# Reading a nanobody interface on an NTP transferase domain

The target is an NTP transferase domain-containing protein from Vagococcus, possibly one domain of a longer protein. The binder is a nanobody, and both chains are numbered sequentially from their first residue.

Target sequence: MAVSLIIMAAGRSRRMNQNKLFLNYDGQTFIERALSLALSVTVEERILVINSADIQRLTIPDNMKIVINNQPEKGQSHSVSLGTKAAKGTGYLFLPIDQPLLTVTVLETIIEKASSTNIVMPEYKGSVSSPVYFGQRYRRELIGVKGETGGRSVRDAHSDHWLKVAITEEILQDIDTQEDYLRLIQ

Starting binder sequence: QVQLQESGGGLVQAGGSLRLSCAASGRTISNYWVGWYRQAPGKERELVATISSGGSTGYADSVRGRFTIARDNAKNTVYLQMNSLNPEDTAVYYCNAESRIIIEGETEDYWGQGTQVTVSS

Predicted structure:
């Protein structure tokens, strides 16, 4: 089993007044936290999907492959397609940058349960969310996704192959709006 | 264009060692990520080891501690030292060189023709 960890950093910040990548929490930007998290997990391949304007503001670790997505108008699915096309692993773990409270333990638990045929995701209080792992079985579908939903359309089409990781703490919170961010830093 | 030629494969007894070479021509590969992959009969090609342009290495769990990837930029060559071989390591081994940066799915991605490794008990 060879897992490709794909960091999704080319999204638009449509509901924010500022670029989410560079929002600060507890002394680090969201992108810095995601990169640090990705380095702390044992995986065979690390891929950063990012637009070219944002990469200039970052020092990217040498052990990360960089996939440039400069077409944000194609929606989140374009980043999923590009990241999956670049991946050489036999399973794909998608890591968002807008869940700043994620831990190494959550990612390692997902990877531990990964297979070539399953979809592994965390669940908190009855709701599933990112980060989501897809086995190699779903590669063609992931490459072919369209629109705004990214990998969610593939995930939701295969609920009979889900494996959920129960999370008992509020660490899966995503930050989509200015109000979300203000609540985070209170 | 980059052309990659693998060598060093062959027949070896279990517990033995082999050193694979991936020699590049046409262009230097010092700025490329290089990976070794293998494909056993009836199985999917799998990643074995990687080395970045800066020298960072990665290994599949099945080979960690037994295989070592190294690069010699002066010779434009990447090596895979394979120790403590077992019959499950039997496969065709492929060298791959690719750009670290991929723009909109456009990749500089080169593959060798492969070298057979056969481990007998």
């Amino acid at each position: 089993m060879a897992v490709s960890l794909i960091i999704m950093a080319a999204g638009r910040s449509r509901r924010m007044n500022q670029n989410k990548l560079f929002l600060n929490y507890d002394g680090q930007t969201f992108i810095e936290r995601a990169l640090s998290l990705a380095l702390s997990v044992t995986v065979e391949e690390r891929i950063l999907v990012i637009n070219s304007a944002d990469i200039q503001r970052l020092t990217i670790p040498d052990n990360m492959k960089i996939v440039i997505n400069n077409q944000p108008e194609k929606g989140q699915s374009h980043s999923v397609s590009l990241g999956t096309k670049a991946a050489k692993g036999t399973g794909y773990l998608f890591l968002p940058i807008d869940q700043p409270l994620l831990t190494v333990t959550v990612l390692e638990t997902i990877i531990e349960k990964a297979s070539s045929t399953n979809i592994v995701m965390p669940e908190y209080k009855g709701s599933v969310s990112s980060p989501v792992y897809f086995g190699q079985r779903y590669r063609r579908e992931l490459i072919g996704v369209k629109g705004e939903t990214g990998g969610r359309s593939v995930r939701d089409a295969h609920s009979d192959h889900w494996l959920k990781v129960a999370i008992t703490e509020e660490i899966l919170q995503d930050i989509d709006t200015q109000e979300d961010y203000l609540r985070l830093i209170q | 264009q980059v052309q990659l030629q693998e060598s060093g494969g062959g027949l070896v007894q279990a517990g033995g060692s082999l050193r694979l070479s991936c020699a590049a021509s046409g262009r230097t590969i010092s700025n490329y990520w290089v990976g070794w992959y293998r494909q056993a009969p009836g199985k999917e090609r799998e990643l074995v080891a990687t080395i970045s342009s800066g020298g960072s290495t990665g290994y599949a769990d099945s080979v960690r501690g037994r295989f070592t990837i190294a690069r010699d930029n002066a010779k434009n060559t990447v090596y895979l030292q394979m120790n403590s071989l077992n019959p499950e390591d039997t496969a065709v081994y492929y060298c791959n060189a690719e750009s670290r940066i991929i723009i909109e799915g456009e990749t500089e991605d080169y593959w060798g023709q492969g070298t057979q490794v056969t481990v007998s008990s």

The structures and the binding outcomes alike are computed estimates, and only experiments could confirm them.

The starting design sits on a target strand, M64 to I68, the loop before it, I60 to N63, and nearby K88. In the binder's CDR3, R100, I102 and E104 pair with the strand backbone, while I101, I102 and I103 lay side chains on it. R100's side chain also hydrogen-bonds to the backbone of I60, P61 and M64. E98 and D109 form salt bridges with target lysines. From CDR1, W33 packs on N63, M64 and K65; from CDR2, S52 and S56 hydrogen-bond to D62.

## 1. S52W, I102V, D109E

What follows from changing three contact residues at once? In CDR2, S52 hydrogen-bonds to the target's D62. In CDR3, I102 packs on K65 and V67, and D109 pairs with K88.

The edited design is predicted to bind better, so all three edits enter the working design. W52 now packs on D62 and N63, V102 keeps its partner's contacts, and E109 keeps the salt bridge. The larger surface of tryptophan may help, but the trial cannot divide the credit.

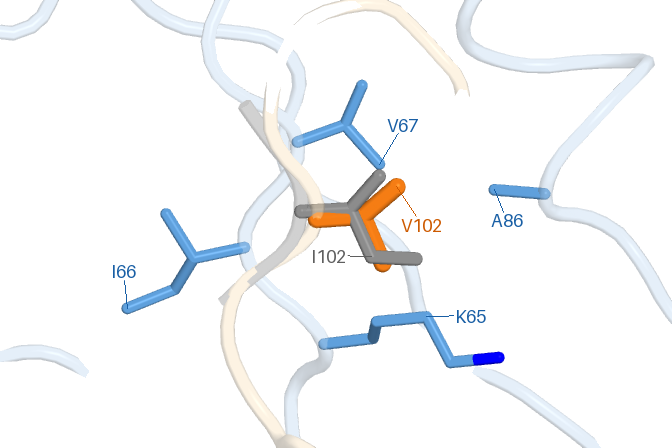
Close-up of I102V, with the old side chain gray, the new one orange and the target's K65, I66, V67 and A86 blue. In every panel, a dashed line is a polar contact in that particular model; the discussion ignores those that don't recur across predictions.

## 2. S56D, R100G

Can the binder swap a CDR2 serine for an acid and give up its CDR3 arginine? S56 hydrogen-bonds to D62 through both backbone and side chain. R100's side chain reaches the backbone of I60, P61 and M64 and packs on D62.

This version is predicted to bind far worse, and the working design stands. D56 puts a negative charge near D62, which likely repels it, while G100 keeps only the backbone pairing with I66. Either edit could be costly; here they are not separated.

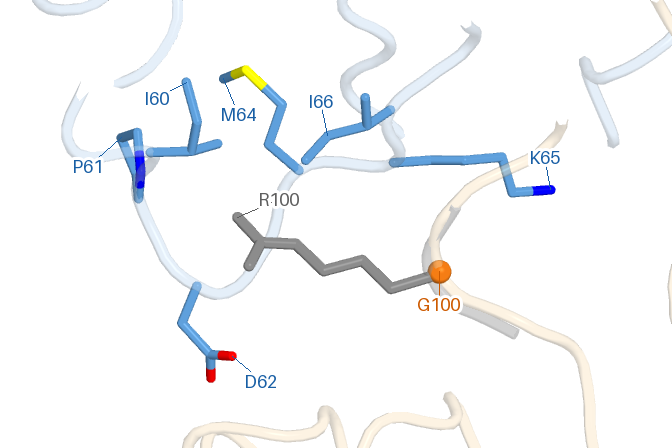
Close-up of R100G, with the target's I60, P61, D62, M64, K65 and I66.

## 3. R100F

Would an aromatic ring serve at position 100, where the arginine side chain hydrogen-bonds to the target's loop and strand backbone?

With this single edit, the design is predicted to bind more weakly, and R100 stays. F100 retains the backbone pairing with I66 but none of the side-chain contacts. A likely reason is that phenylalanine has no polar group with which to replace those hydrogen bonds.

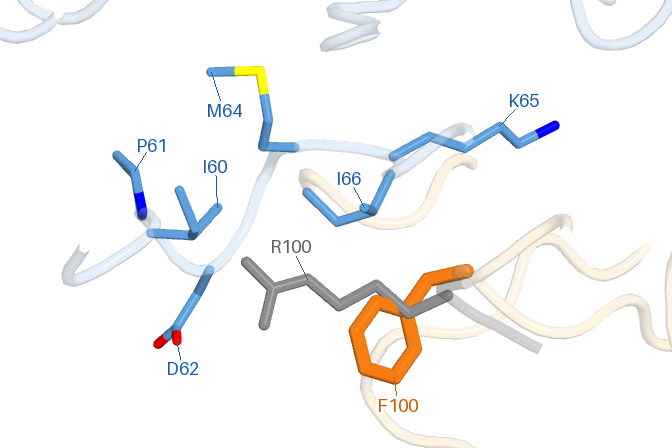
Close-up of R100F, with the target's I60, P61, D62, M64, K65 and I66.

## 4. S53A, E98A, I103R

How much rests on S53, E98 and I103? S53, in CDR2, hydrogen-bonds to D62. In CDR3, E98 bridges to K65 and K88, and I103 packs on I68.

The triple edit is predicted to bind worse and is set aside. A53 hardly meets D62, A98 has no lasting contact, and R103 still packs on I68. Alanine can offer neither the hydrogen bond nor the charge, which may explain part of the loss; the share due to I103R is unknown.

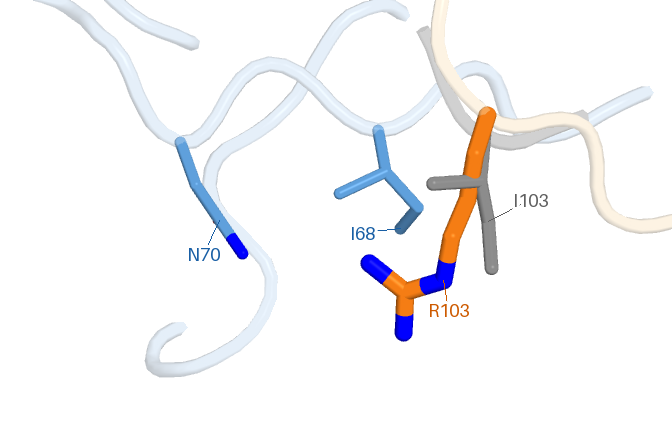
Close-up of I103R, with the target's I68 and N70.

## 5. G54T, I103F, E109H

Can these three positions take bulkier or less charged residues? The backbone of G54, in CDR2, hydrogen-bonds to D62; I103 packs on I68; E109 holds K88 in a salt bridge.

Predicted binding is worse, and the working design is unchanged. T54 still hydrogen-bonds to D62 and F103 still packs on I68, but H109 makes only slight contact with K88. Losing a firm negative charge beside a lysine is a plausible cause, though the three edits came together.

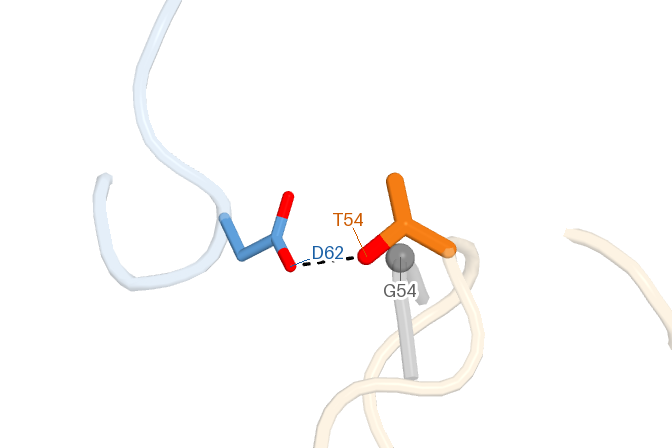
Close-up of G54T, with the target's D62.

## 6. G54N, E104Y

What if G54 becomes asparagine while E104 becomes tyrosine? G54 gives D62 a backbone hydrogen bond. E104, late in CDR3, pairs with the I68 backbone and hydrogen-bonds to N70, Q71 and H78.

The pair is predicted to bind more weakly, so neither edit is kept. N54 packs on D62, but the backbone hydrogen bonds from positions 54, 55 and 56 all disappear. Y104 only grazes L82 and K85. A side chain at 54 may disturb the CDR2 loop, yet E104Y could equally be responsible.

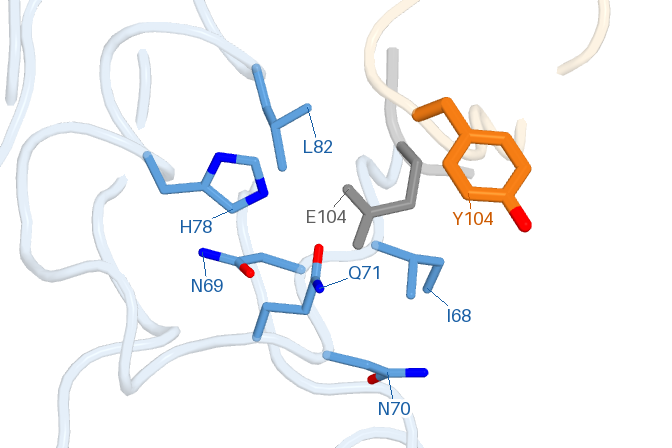
Close-up of E104Y, with the target's I68, N69, N70, Q71, H78 and L82.

## 7. S53D, V102L

Does an acid suit position 53, and a longer aliphatic side chain position 102? S53 hydrogen-bonds to D62, and V102 packs on K65 and V67.

The answer is a design predicted to bind worse; S53 and V102 remain. D53 has little contact with D62, which fits repulsion between two negative charges. L102 keeps its backbone pairing but packs on K65 and A86 instead of V67. The two effects cannot be told apart.

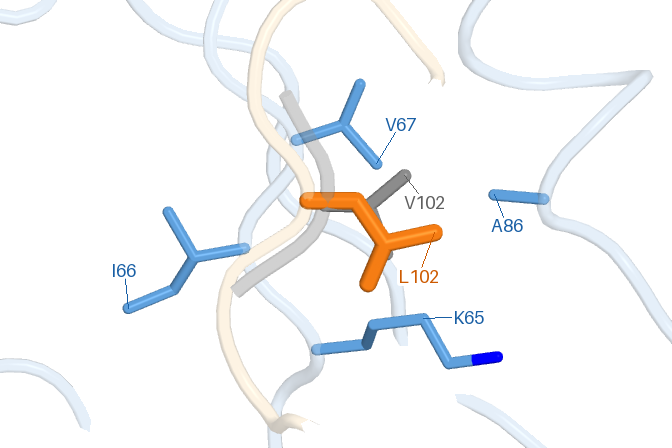
Close-up of V102L, with the target's K65, I66, V67 and A86.

## 8. G55S, E98D

Is it enough to keep the charge at position 98 while adding a small side chain at 55? G55's backbone hydrogen-bonds to D62, and E98 bridges to K65 and K88.

It seems not: the design is predicted to bind less tightly, and both edits are dropped. D98 holds both salt bridges, but S55 loses its hydrogen bond to D62. That loss is the clearer clue, though the shorter acid may also matter.

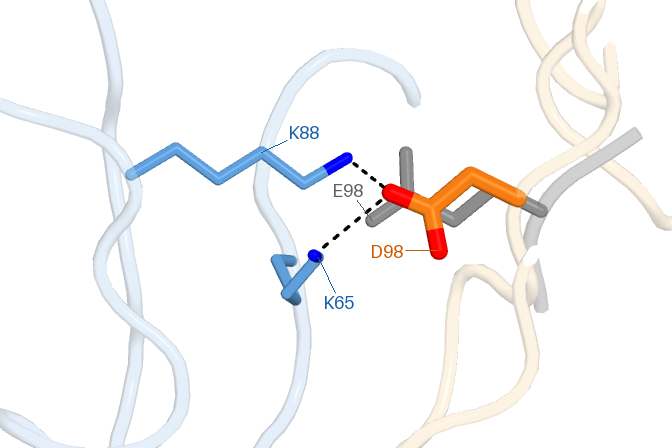
Close-up of E98D, with the target's K65 and K88.

## 9. G105T

What does a side chain add at position 105, where a CDR3 glycine lies near L82 and K85 on a target helix with little real contact?

The edited binder is predicted to bind about as well as before, and the working design keeps its glycine. T105 packs on K85, while I103 no longer packs on I68. A small gain and a small loss may cancel.

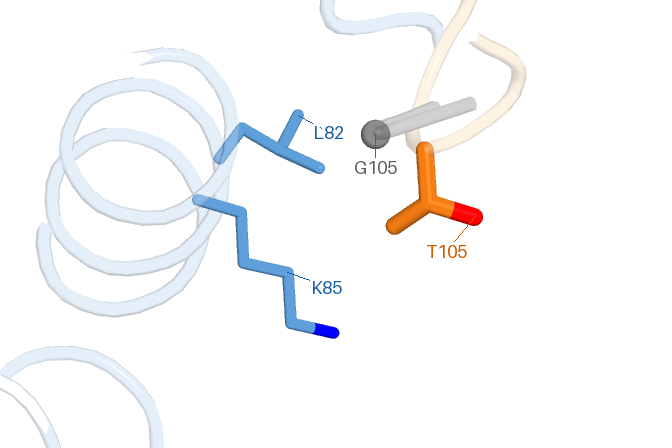
Close-up of G105T, with the target's L82 and K85.

## 10. E104H

Are the many contacts of E104 essential? It pairs with I68 through the backbone and hydrogen-bonds to N70, Q71 and H78.

Replaced alone by histidine, it leaves predicted binding essentially level, and E104 is retained. H104 has no lasting target contact, and I103 again stops packing on I68. The contacts don't explain why so little changes; perhaps E104's hydrogen bonds contribute less than their number suggests.

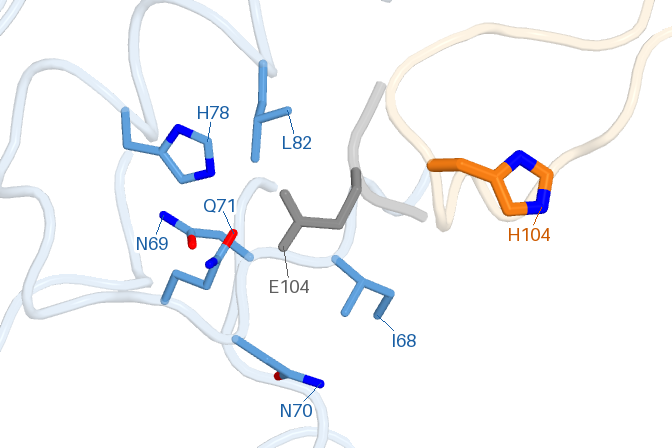
Close-up of E104H, with the target's I68, N69, N70, Q71, H78 and L82.

## 11. R100Y, I103A, E104D

Can CDR3 absorb three edits along its strand-pairing stretch? R100 holds the backbone of I60, P61 and M64, I103 packs on I68, and E104 hydrogen-bonds around N70, Q71 and H78.

This design is predicted to bind far worse, and nothing carries over. The model is too unsure of where the edited residues sit to list new contacts. Losing arginine's charge and isoleucine's bulk may both hurt, but the cause stays open.

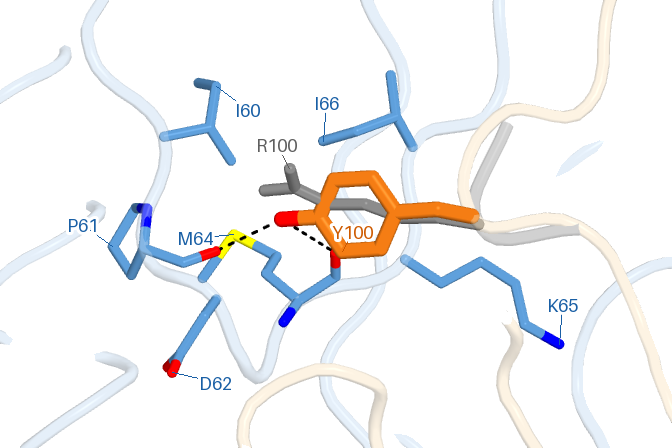
Close-up of R100Y, with the target's I60, P61, D62, M64, K65 and I66.

## 12. E98Q, V102R

What happens when one CDR3 residue loses its negative charge and another gains a positive one? E98 bridges to K65 and K88; V102 packs on K65 and V67.

Binding is predicted to be far weaker, and the working design holds. Q98 makes no lasting contact, and R102 brings its positive charge close to K65. Both edits make the binder less negative beside target lysines, a likely though undivided cause.

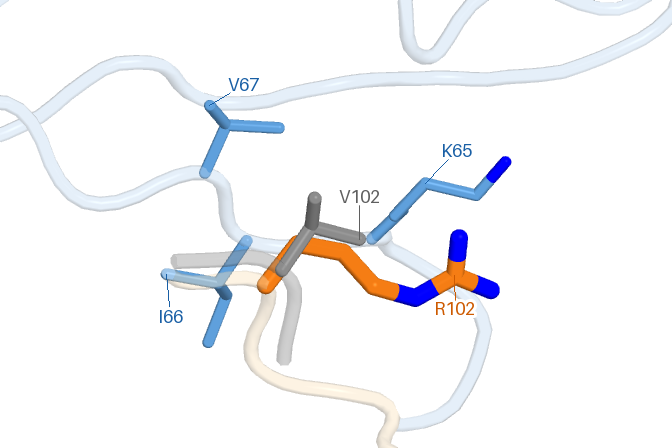
Close-up of V102R, with the target's K65, I66 and V67.

## 13. G55K, S56R, V102L

Could positive charges in CDR2 exploit the negative D62? G55 and S56 already hydrogen-bond to it, while V102 packs on K65 and V67.

Even so, the triple edit is predicted to bind worse and goes no further. R56 does form a salt bridge with D62 and packs on N63, but K55 scarcely touches D62, and L102 loses V67. The new salt bridge apparently does not repay what the edits cost together.

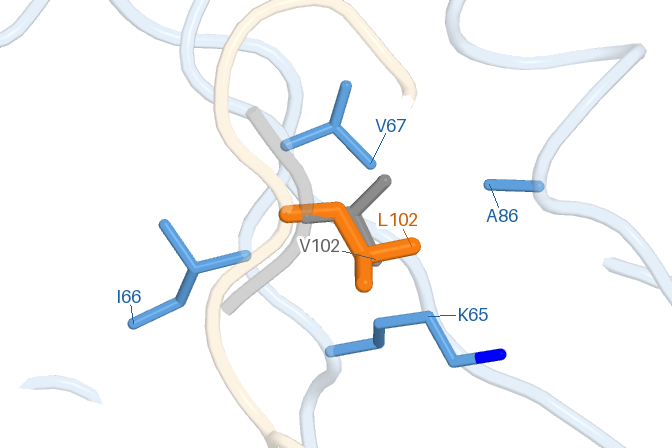
Close-up of V102L, with the target's K65, I66, V67 and A86.

## 14. I101Y

Would an aromatic residue suit position 101, where a CDR3 isoleucine packs on I66 and I68?

It is predicted to bind more tightly, and Y101 joins the working design. The new ring packs on I66 only, R100 also packs there, and E104 loses several hydrogen bonds. The contact list doesn't explain the gain; tyrosine's broad aromatic surface against I66 is one possibility.

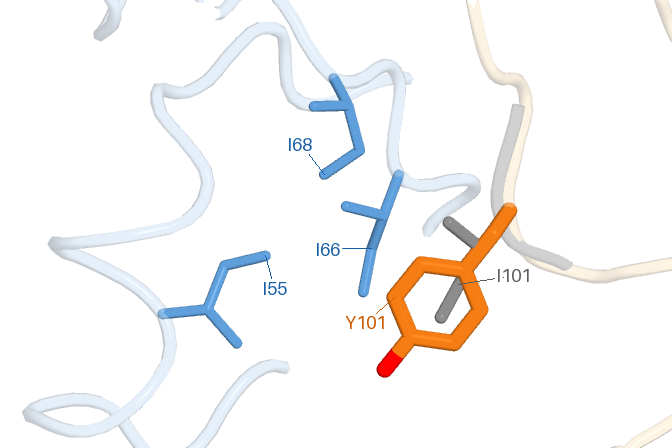
Close-up of I101Y, with the target's I55, I66 and I68.

## 15. S53T, R100L, G105P

Can threonine, leucine and proline replace S53, R100 and G105? S53 hydrogen-bonds to D62, R100 to the backbone of I60, P61 and M64, and G105 barely meets the target.

The result is predicted to bind far worse, leaving the working design intact. The edited residues have no reliable modelled position. Leucine cannot make arginine's side-chain hydrogen bonds, and proline stiffens a loop, but either could be to blame.

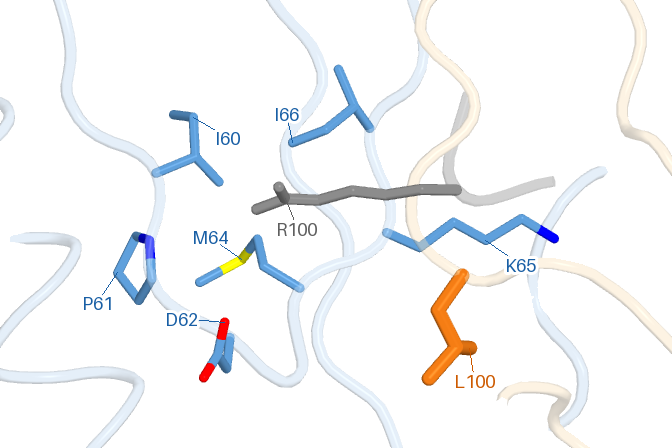
Close-up of R100L, with the target's I60, P61, D62, M64, K65 and I66.

## 16. T28S, T107I

What can be gained from two threonines, T28 in CDR1 and T107 in CDR3, neither with a lasting target contact?

The edited design is predicted to bind better, and both edits are adopted. S28 still touches nothing, while I107 packs on A86 and K88. Added greasy surface at 107 is the likelier source, although T28S was not tried apart from it.

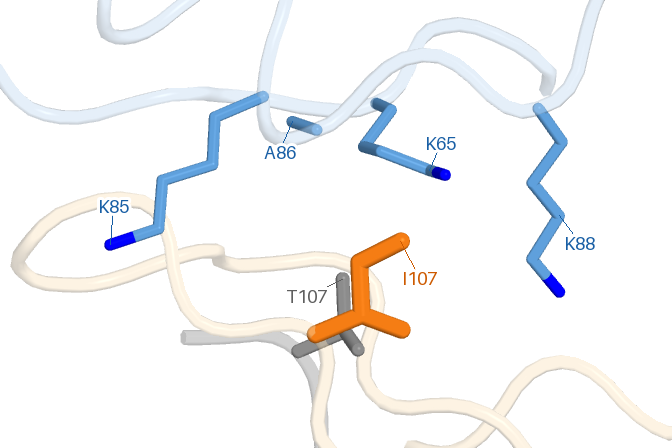
Close-up of T107I, with the target's K65, K85, A86 and K88.

## The final design

The last working design is the overall best, carrying S52W, I102V, D109E, I101Y, T28S and T107I. It is predicted to bind far better than the start, with moderate confidence in its modelled interface.

Final binder sequence: QVQLQESGGGLVQAGGSLRLSCAASGRSISNYWVGWYRQAPGKERELVATIWSGGSTGYADSVRGRFTIARDNAKNTVYLQMNSLNPEDTAVYYCNAESRYVIEGEIEEYWGQGTQVTVSS

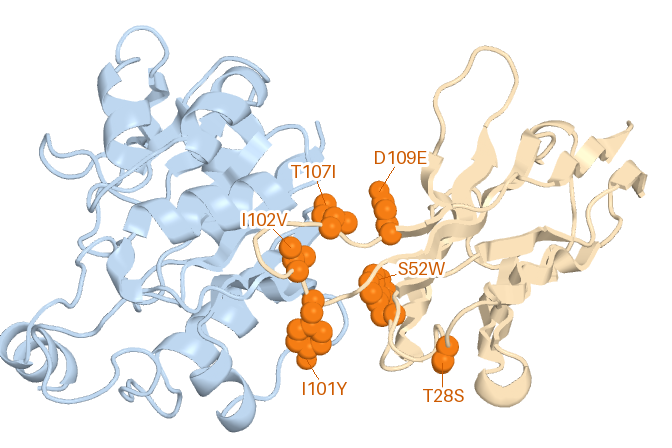
The whole final complex, target pale blue and binder pale orange, with the side chains that differ from the start as orange spheres.

## What this target wants from a binder

The predictions favor arginine at 100, whose side chain hydrogen-bonds to the backbone of I60, P61 and M64. Every replacement tried there does worse, including phenylalanine alone.

Around it, the strand favors a fitted CDR3: tyrosine at 101, the one gain from a single edit, and compact valine at 102, where leucine and arginine appear only in weaker combinations. Isoleucine at 103 is the safe choice, though its replacements never stood alone.

The lysines K65 and K88 favor acids, glutamate at 98 and at 109. Alanine, glutamine and even aspartate at 98, and histidine at 109, all occur in losing combinations. Isoleucine at 107 probably adds useful packing on A86 and K88.

Facing D62, the predictions favor tryptophan at 52, serines at 53 and 56, and glycines at 54 and 55. Acids near D62 are best avoided, and added positive charge did not help in the one combination tried. Positions 104 and 105 look more forgiving, since E104H and G105T alone change little, but that tolerance may not extend to other residues.